The target is a TetR family transcriptional regulator from Gammaproteobacteria.

Target sequence: MRTSKRDRILDAAVNVINRDGVRAVTFESVAAEAKLTRGGLLYHFPSREALLRGIDEHLVQAWEASMEALLGKTAGEATALERYQTFVRVSAQSATRAELMFMLESADPDADERPWGPAVRRWAPLPPSAAEQDPAALDNFVARLAADGLWIYEAMYEGQLDESVRAQVAERIAGLLAKSDGTSS

Starting binder sequence: SESYYDELAELAYRVMASILTDAYQRFGGKGGLSEEELEEILRRLRRYYKTQYSWARREEERER

The predicted pose of the binder on its target:
Amino acid sequence: MRTSKRDRILDAAVNVINRDGVRAVTFESVAAEAKLTRGGLLYHFPSREALLRGIDEHLVQAWEASMEALLGKTAGEATALERYQTFVRVSAQSATRAELMFMLESADPDADERPWGPAVRRWAPLPPSAAEQDPAALDNFVARLAADGLWIYEAMYEGQLDESVRAQVAERIAGLLAKSDGTSS
Amino acid sequence: SESYYDELAELAYRVMASILTDAYQRFGGKGGLSEEELEEILRRLRRYYKTQYSWARREEERER
């Protein structure tokens, strides 16, 4: 196992977020947590925006790894239904308010797209296109909204549903996903 | 069109906002969440859905 200095900085930043929130992320706090000088940090992340983008990449990679571990395949190897089912099931897993706040802070319409966008599009149902509004796409959109609600609710209110109930809810949401080969009707 | 995706983003936001506002009223800021923090989360959530669906639209157009 090899830990790069970059990885050490990002792990430290996640620790700061989980302990003290996103607003606590500074070069000083992260450098102290990582046991590095400010100069050592700036070499890898020359701005706060670069550091935040690095944290996004780090978290997205961990999130996608959990998808792949649960499914046993990469997104490219999976069918659409397998990807959507996995997305819904991972949405039932525990999330923290700090992670939600960080994700919401990353959505800046005036900045380049952060890594969450492409990663979510690889796994989650997309909104139905304007040109192709078939019933399967609508069913998948409804399931997507329900999964988002479950995850955001859990992140904000931290475990108001016990784990067994969350898992059962996730399976019901997965049941809304379209079986587009026509066998479901 | 852009109006279509904006409408879907607004729908997604209103569904989430309804759920979160109801839960906040029921739990009264449990876990240290203040009314001001909830309002900020909701503002950012609306922007989040609009941004996410705007990026999905642009990616769809790029593939044409």

All structures and outcomes here are computed, not measured in a laboratory.

## Design 1

Does Tyr4Asp+Leu45Phe move binding up, down or not at all?

Prediction: Far down, with no reliable bound pose. In the parent sequence, Tyr4 on the binder's first helix lies along target residues Pro128 to Ala130, while Leu45 on the second touches target Leu104. Aspartate may offer too little surface, or phenylalanine too much bulk.

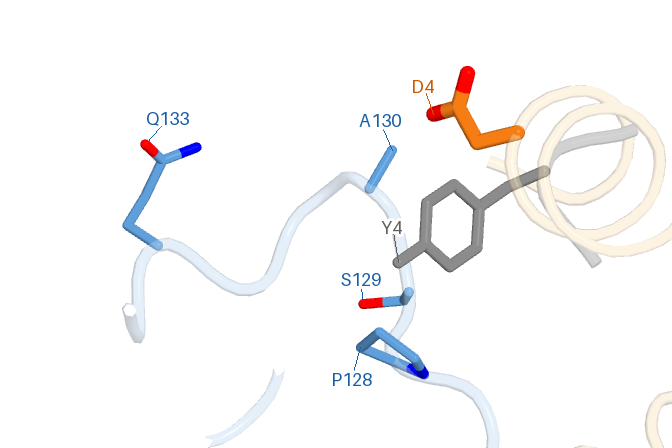
Tyr4Asp near target Pro128, Ser129 and Ala130, with the old side chain gray, the new one orange and target residues blue. Throughout, dashed lines are the polar contacts of just the one model drawn; a bond that most other predictions lack is treated as absent in the text.

## Design 2

Following Lys30Glu+Ala56Arg, how does the binder compare with the parent sequence?

Prediction: It binds comparably. Position 30, late in the first helix, loses target Gln160. On the second helix, the long Arg56 reaches a target loop and hydrogen-bonds to its Pro127 backbone. Added contacts need not bring a gain.

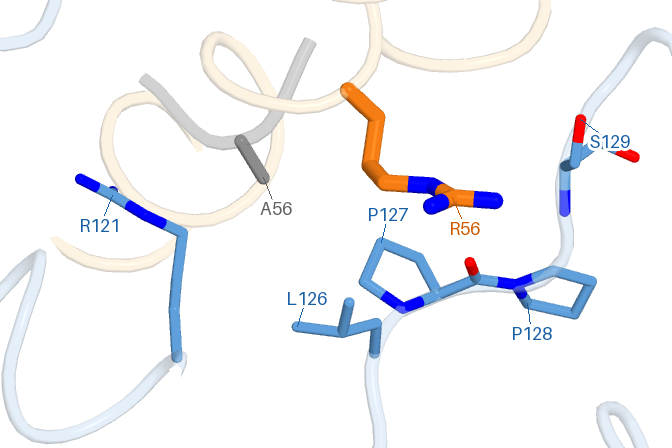
Ala56Arg beside target Leu126, Pro127 and Ser129.

## Design 3

What happens to binding with Arg44Tyr+Leu45Ile?

Prediction: It is roughly unchanged. Tyr44, on the second helix, gives up arginine's salt bridge to target Glu105 but rests against it and Leu104. Ile45 keeps target Leu104 and adds Ile152, so nonpolar packing may offset the lost charge pair.

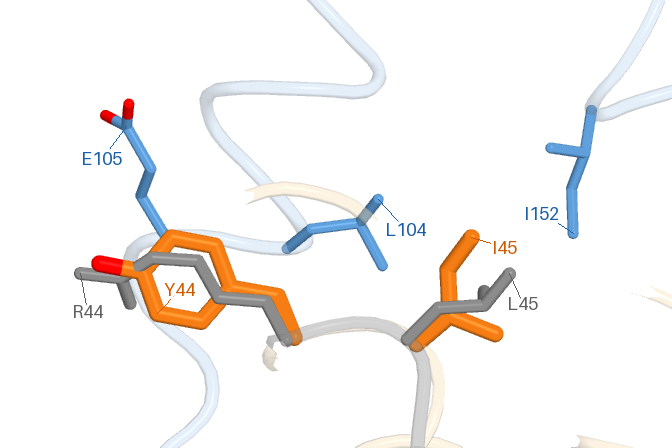
Arg44Tyr+Leu45Ile with target Leu104, Glu105 and Ile152.

## Design 4

Would Lys30Glu+Leu33Ile make the binder worse or better?

Prediction: Neither. Glu30 again loses target Gln160. In the binder's loop, Ile33 still touches target Met156 and Tyr157, but both it and binder Gly31 let go of target Arg97. The lost contacts appear dispensable here.

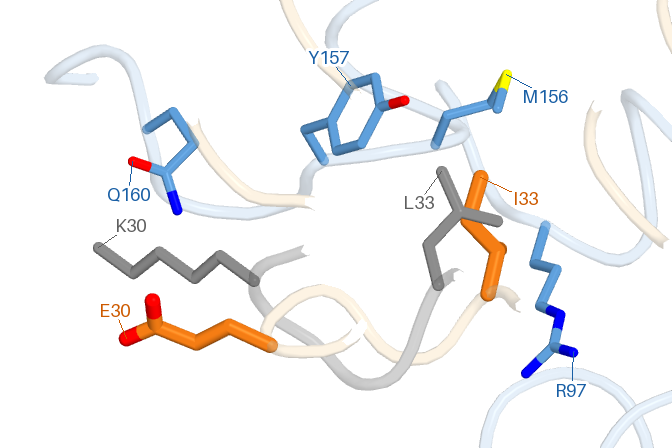
Lys30Glu+Leu33Ile near target Arg97, Met156, Tyr157 and Gln160.

## Design 5

Does Tyr48Ile+Tyr53Leu favor binding or disfavor it?

Prediction: It strongly disfavors it, leaving no dependable pose. On the parent's second helix, Tyr48 covers target Met103, Leu104 and Ala107, and Tyr53 meets target Pro127 and Phe141. Smaller aliphatic side chains probably cannot replace one or both broad rings.

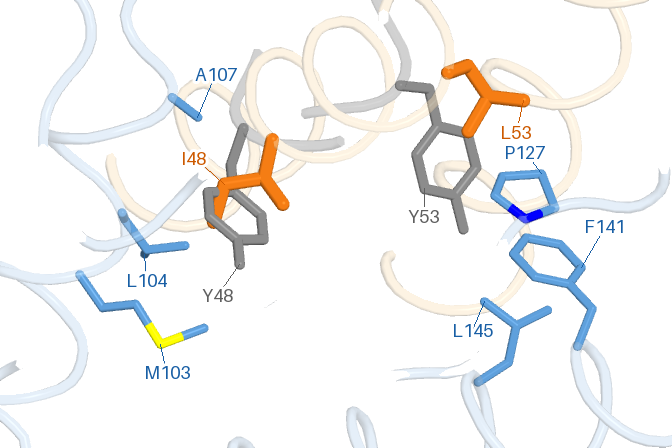
Tyr48Ile+Tyr53Leu among target Met103, Leu104, Ala107, Pro127 and Phe141.

## Design 6

Would the Ala12Ser+Met16Gln+Arg44Lys variant lose its grip on the target?

Prediction: No, its grip tightens, and it becomes the parent sequence. On the first helix, Gln16 keeps methionine's packing against target Asp148 and Ile152, while its amide adds hydrogen bonds to the target backbone at Leu145 and Gly149. Lys44 preserves the salt bridge to target Glu105 and adds Leu104, whereas Ser12 only grazes the target. The hydrogen bonds are a plausible cause, though no mutation is tested alone.

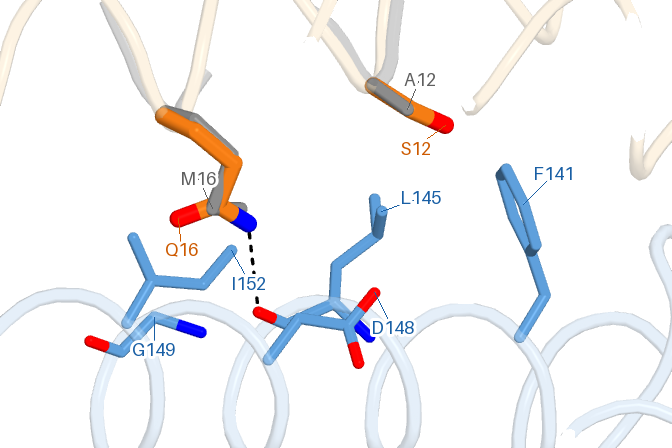
Ala12Ser+Met16Gln facing target Phe141, Leu145, Asp148, Gly149 and Ile152.

## Design 7

Does Ser12Ile+Ala23Leu send binding up, send it down or leave it flat?

Prediction: Sharply down, without a trustworthy pose. Both small first-helix residues face the target, Ser12 near its Phe141 and Leu145, and Ala23 against its Tyr153 and Tyr157. Larger side chains may hold the helix away.

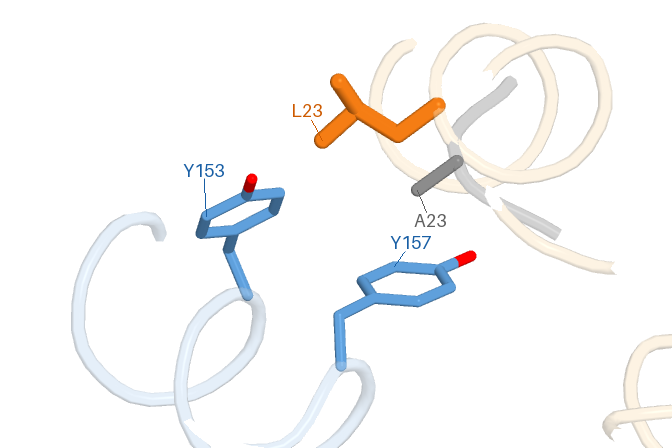
Ala23Leu beside target Tyr153 and Tyr157.

## Design 8

How does Tyr49His+Tyr53Phe+Glu60Arg compare with the parent sequence?

Prediction: It binds worse. Along the second helix, Phe53 retains tyrosine's partners, and Arg60 trades a hydrogen bond to target Ser129 for one to the Pro127 backbone and a salt bridge with target Glu132. The shorter His49 loses the hydrogen bond to target Asp148, a likely cost.

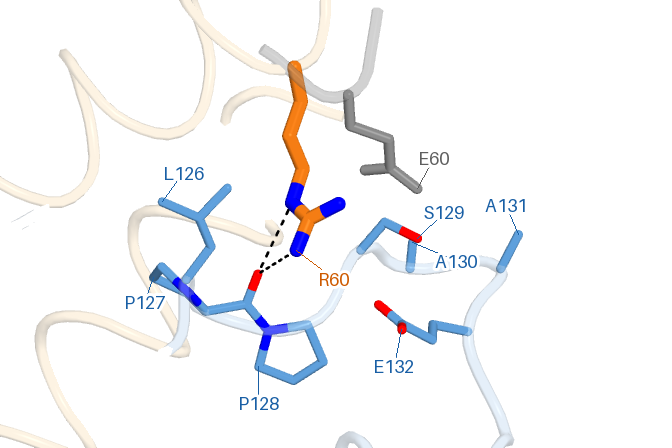
Glu60Arg near target Leu126, Pro127, Ser129 and Glu132.

## Design 9

What happens if the binder takes Phe27Asp+Leu45Gly?

Prediction: Binding gets weaker. On the first helix, position 27 exchanges a ring against target Gln160 for a small acid against Tyr157. Gly45 hardly reaches target Leu104. Lost packing, or glycine's tendency to loosen helices, could be responsible.

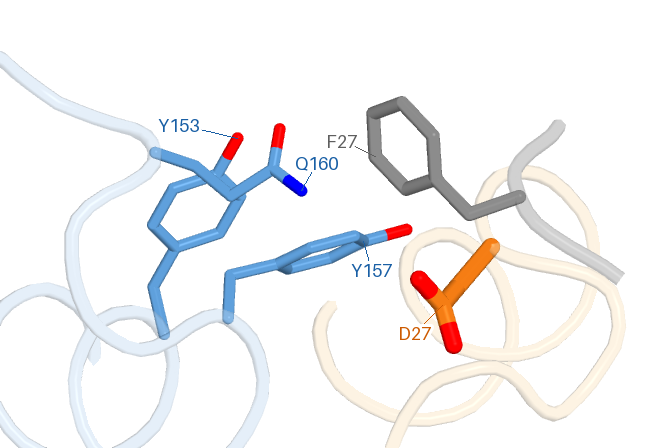
Phe27Asp near target Tyr153, Tyr157 and Gln160.

## Design 10

Would Lys30Pro+Trp55Glu make binding worse or better?

Prediction: Better, and both mutations join the parent sequence. Lys30 has no stable partner in the outgoing parent, whereas proline's compact ring settles against target Met156 and Tyr157. On the second helix, Glu55 keeps tryptophan's contact with target Arg121 but sits near the like-charged Glu113. The new packing may outweigh that repulsion, although the mutations cannot be separated.

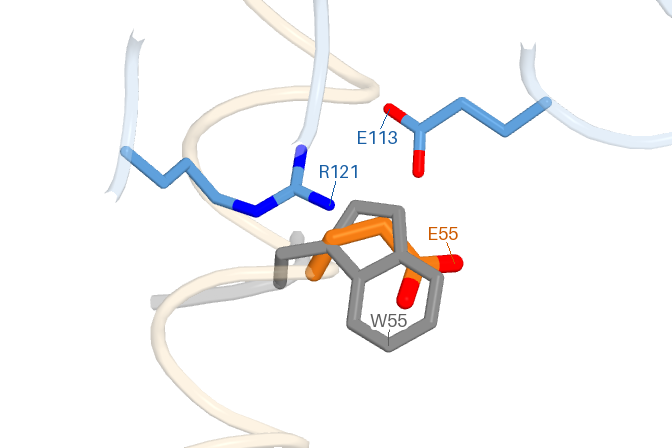
Trp55Glu with target Glu113 and Arg121.

## Design 11

Is binding favored or disfavored by Leu8Ile+Tyr49Ile+Tyr53Leu?

Prediction: Heavily disfavored. Ile8, on the first helix, keeps target Phe141 but shifts from Pro128 to Pro127. Ile49 cannot hydrogen-bond to target Asp148, and Leu53 loses target Phe141. Each of these tyrosine losses echoes an earlier setback, suggesting that Tyr49's hydroxyl and a ring at 53 matter.

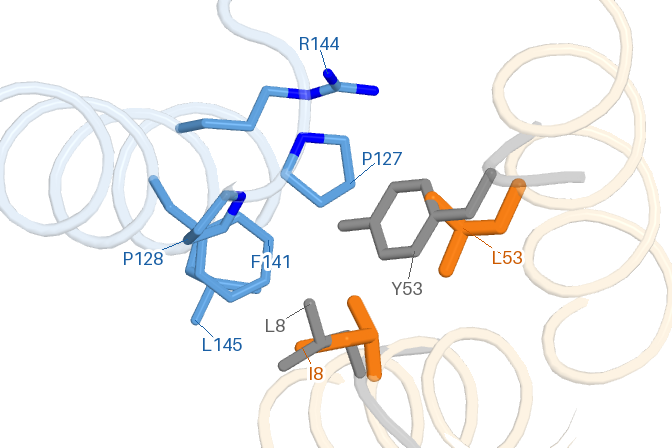
Leu8Ile+Tyr53Leu around target Pro127, Pro128 and Phe141.

## Design 12

Would Leu45Val+Gln52Trp loosen the binder's hold?

Prediction: Yes, it loosens. Val45 still touches target Leu104. Gln52, on the second helix, hydrogen-bonds to the target's Gly117 backbone and lies against Val120 and Arg121, but tryptophan loses the bond and only skims that surface. A slim polar side chain seems to fit better.

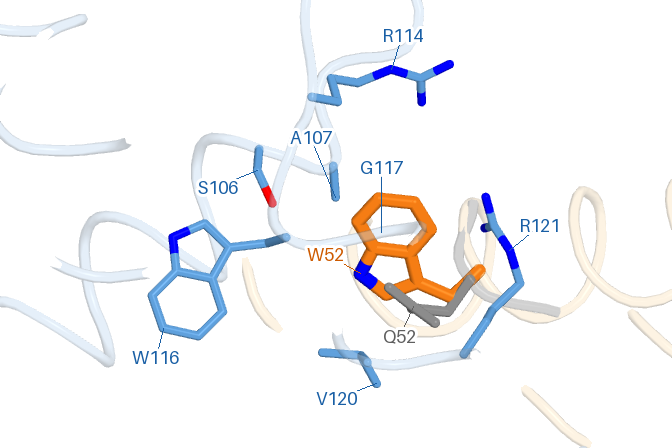
Gln52Trp near target Gly117, Val120 and Arg121.

## Design 13

Is binding up, down or flat with Leu8Tyr+Pro30Leu+Glu55Arg?

Prediction: Flat. Tyr8 adds target Pro127 to leucine's contacts, and Leu30 keeps proline's partners. Arg55 forms a salt bridge with target Glu113 but approaches the positive Arg121. With opposite target charges flanking position 55, reversing its charge may simply exchange one repulsion for another.

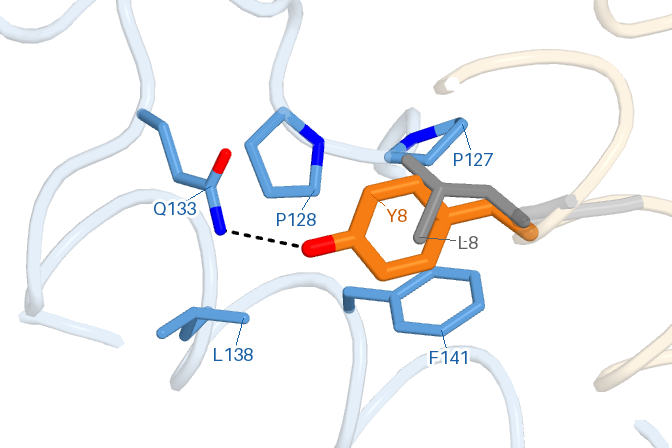
Leu8Tyr beside target Pro127, Pro128 and Phe141.

## Design 14

After Leu11Met+Ile41Leu+Lys44Asp, how does the binder measure up to its parent?

Prediction: It binds less well. Met11, on the first helix, gains packing against target Phe141, while Leu41, on the second, loses target Met101. Asp44 turns the salt bridge with target Glu105 into a meeting of negative charges, plausibly more costly than the neutral tyrosine tolerated earlier.

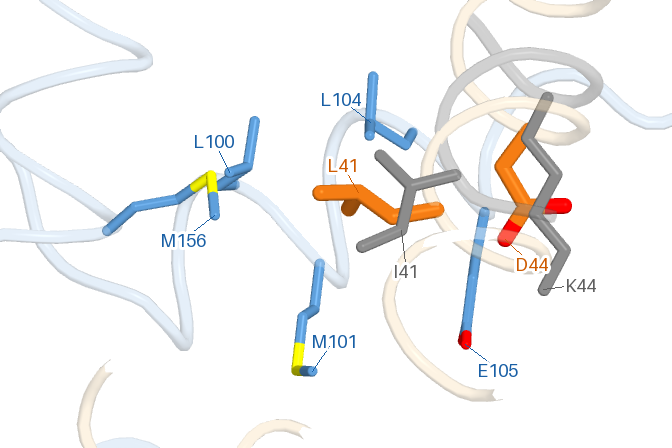
Ile41Leu+Lys44Asp facing target Met101, Leu104 and Glu105.

## Design 15

What does Ala56Ile+Glu59Tyr do to binding?

Prediction: It weakens it. Position 56 shifts from target Leu126 to Pro127. Near the second helix's end, Tyr59 loses glutamate's salt bridge to target Arg121 and finds no lasting partner. Since a large arginine is tolerated at 56 in design 2, the lost bridge is the likelier cause.

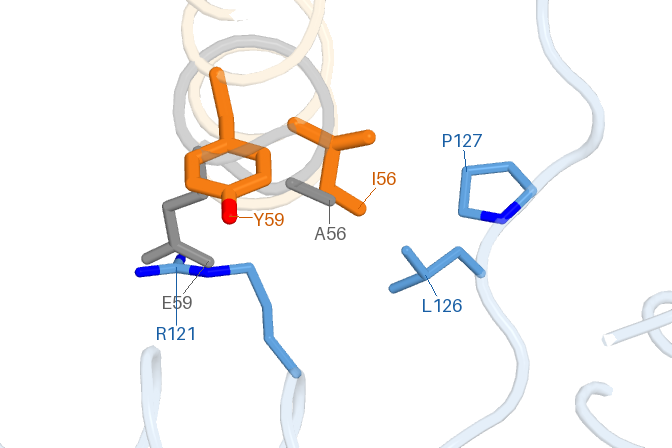
Ala56Ile+Glu59Tyr with target Arg121, Leu126 and Pro127.

## Design 16

Would the binder be better or worse with Ser12Tyr+Lys44Asn+Glu59Trp?

Prediction: Much worse, with no convincing pose. The mutations remove the charges that pair with target Glu105 and Arg121, and put a large ring near target Phe141 and Leu145. Crowding at position 12 would fit design 7, but any of the three could contribute.

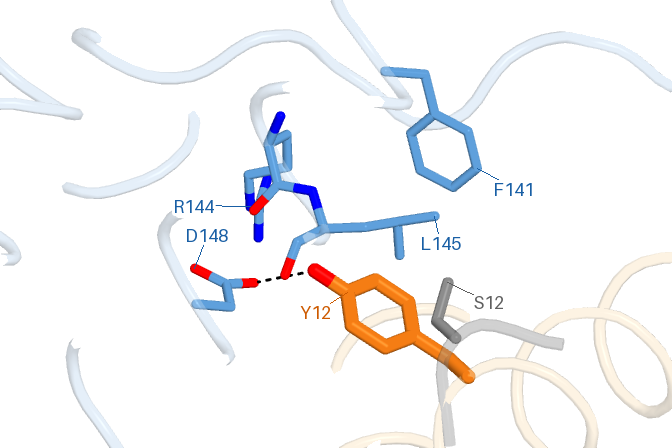
Ser12Tyr near target Phe141, Arg144, Leu145 and Asp148.

## Design 17

Does Gly31Ala+Thr51Arg work for binding or against it?

Prediction: For it, and this becomes the parent sequence. At the first helix's end, Ala31 makes a backbone hydrogen bond to target Arg97 that the parent's glycine lacks. On the second helix, Thr51 touches only target Ala107, while arginine also reaches Glu113 and hydrogen-bonds to the backbone of Asp108 and Ala111. A long, positive side chain should suit this acidic target loop, though Ala31 may share the credit.

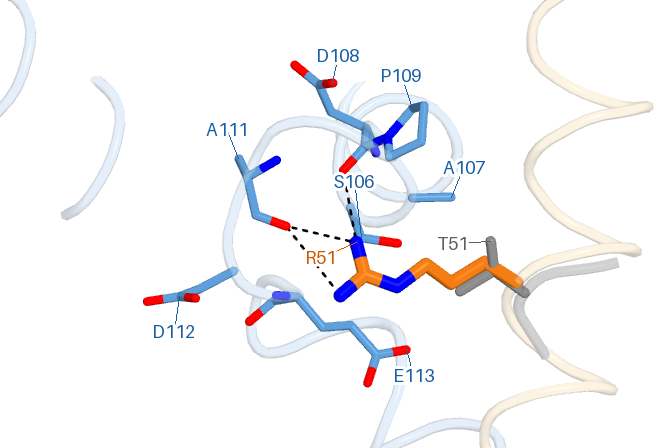
Thr51Arg beside target Ala107, Asp108, Ala111 and Glu113.

## Design 18

Would a Gln16Glu+Lys44Leu variant lose its hold on the target?

Prediction: Yes, its hold slackens. Glu16 keeps the hydrogen bond to target Gly149, loses the one to Leu145 and brings negative charge beside target Asp148. Leu44 retains target Leu104 but loses Glu105. Both changes probably suit these acidic surroundings less well.

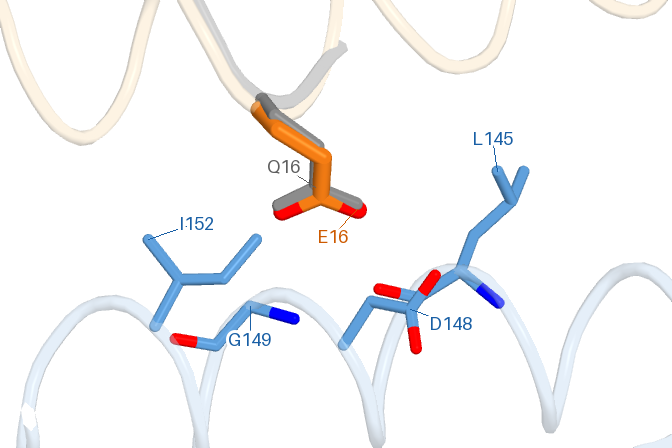
Gln16Glu with target Leu145, Asp148, Gly149 and Ile152.

## What the predictions favor

Design 17 is the best overall, predicted to bind far better than the starting binder. It carries Ala12Ser+Met16Gln+Lys30Pro+Gly31Ala+Arg44Lys+Thr51Arg+Trp55Glu.

Final binder sequence: SESYYDELAELSYRVQASILTDAYQRFGGPAGLSEEELEEILRKLRRYYKRQYSEARREEERER

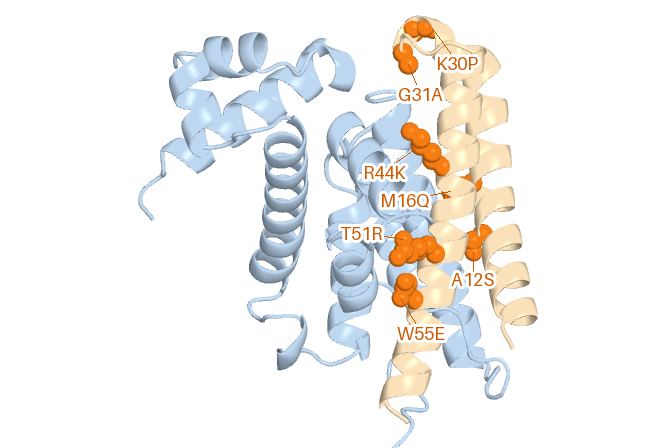
The final complex, with the target pale blue, the binder pale orange and side chains that differ from the start as orange spheres.

Because mutations always come in groups, each preference is an inference. For packing, the predictions favor aromatic rings at binder positions 4, 48 and 53, against the target's Pro128 loop, Leu104 patch and Phe141, respectively. Leucine or isoleucine suits binder position 45, and proline or leucine suits 30, within reach of target Met156 and Tyr157.

The favored polar contacts come from a neutral amide at binder position 16 near target Asp148, Tyr49 bonding to that same aspartate, and Gln52 reaching the target's Gly117 backbone. Charge is best matched locally, with binder Lys44 facing target Glu105, Arg51 reaching the acidic loop around target Asp108, and Glu59 facing target Arg121.

The predictions argue against bulk at binder positions 12, 23 and 52, acids at 16 and 44, and trading the interface tyrosines for smaller side chains.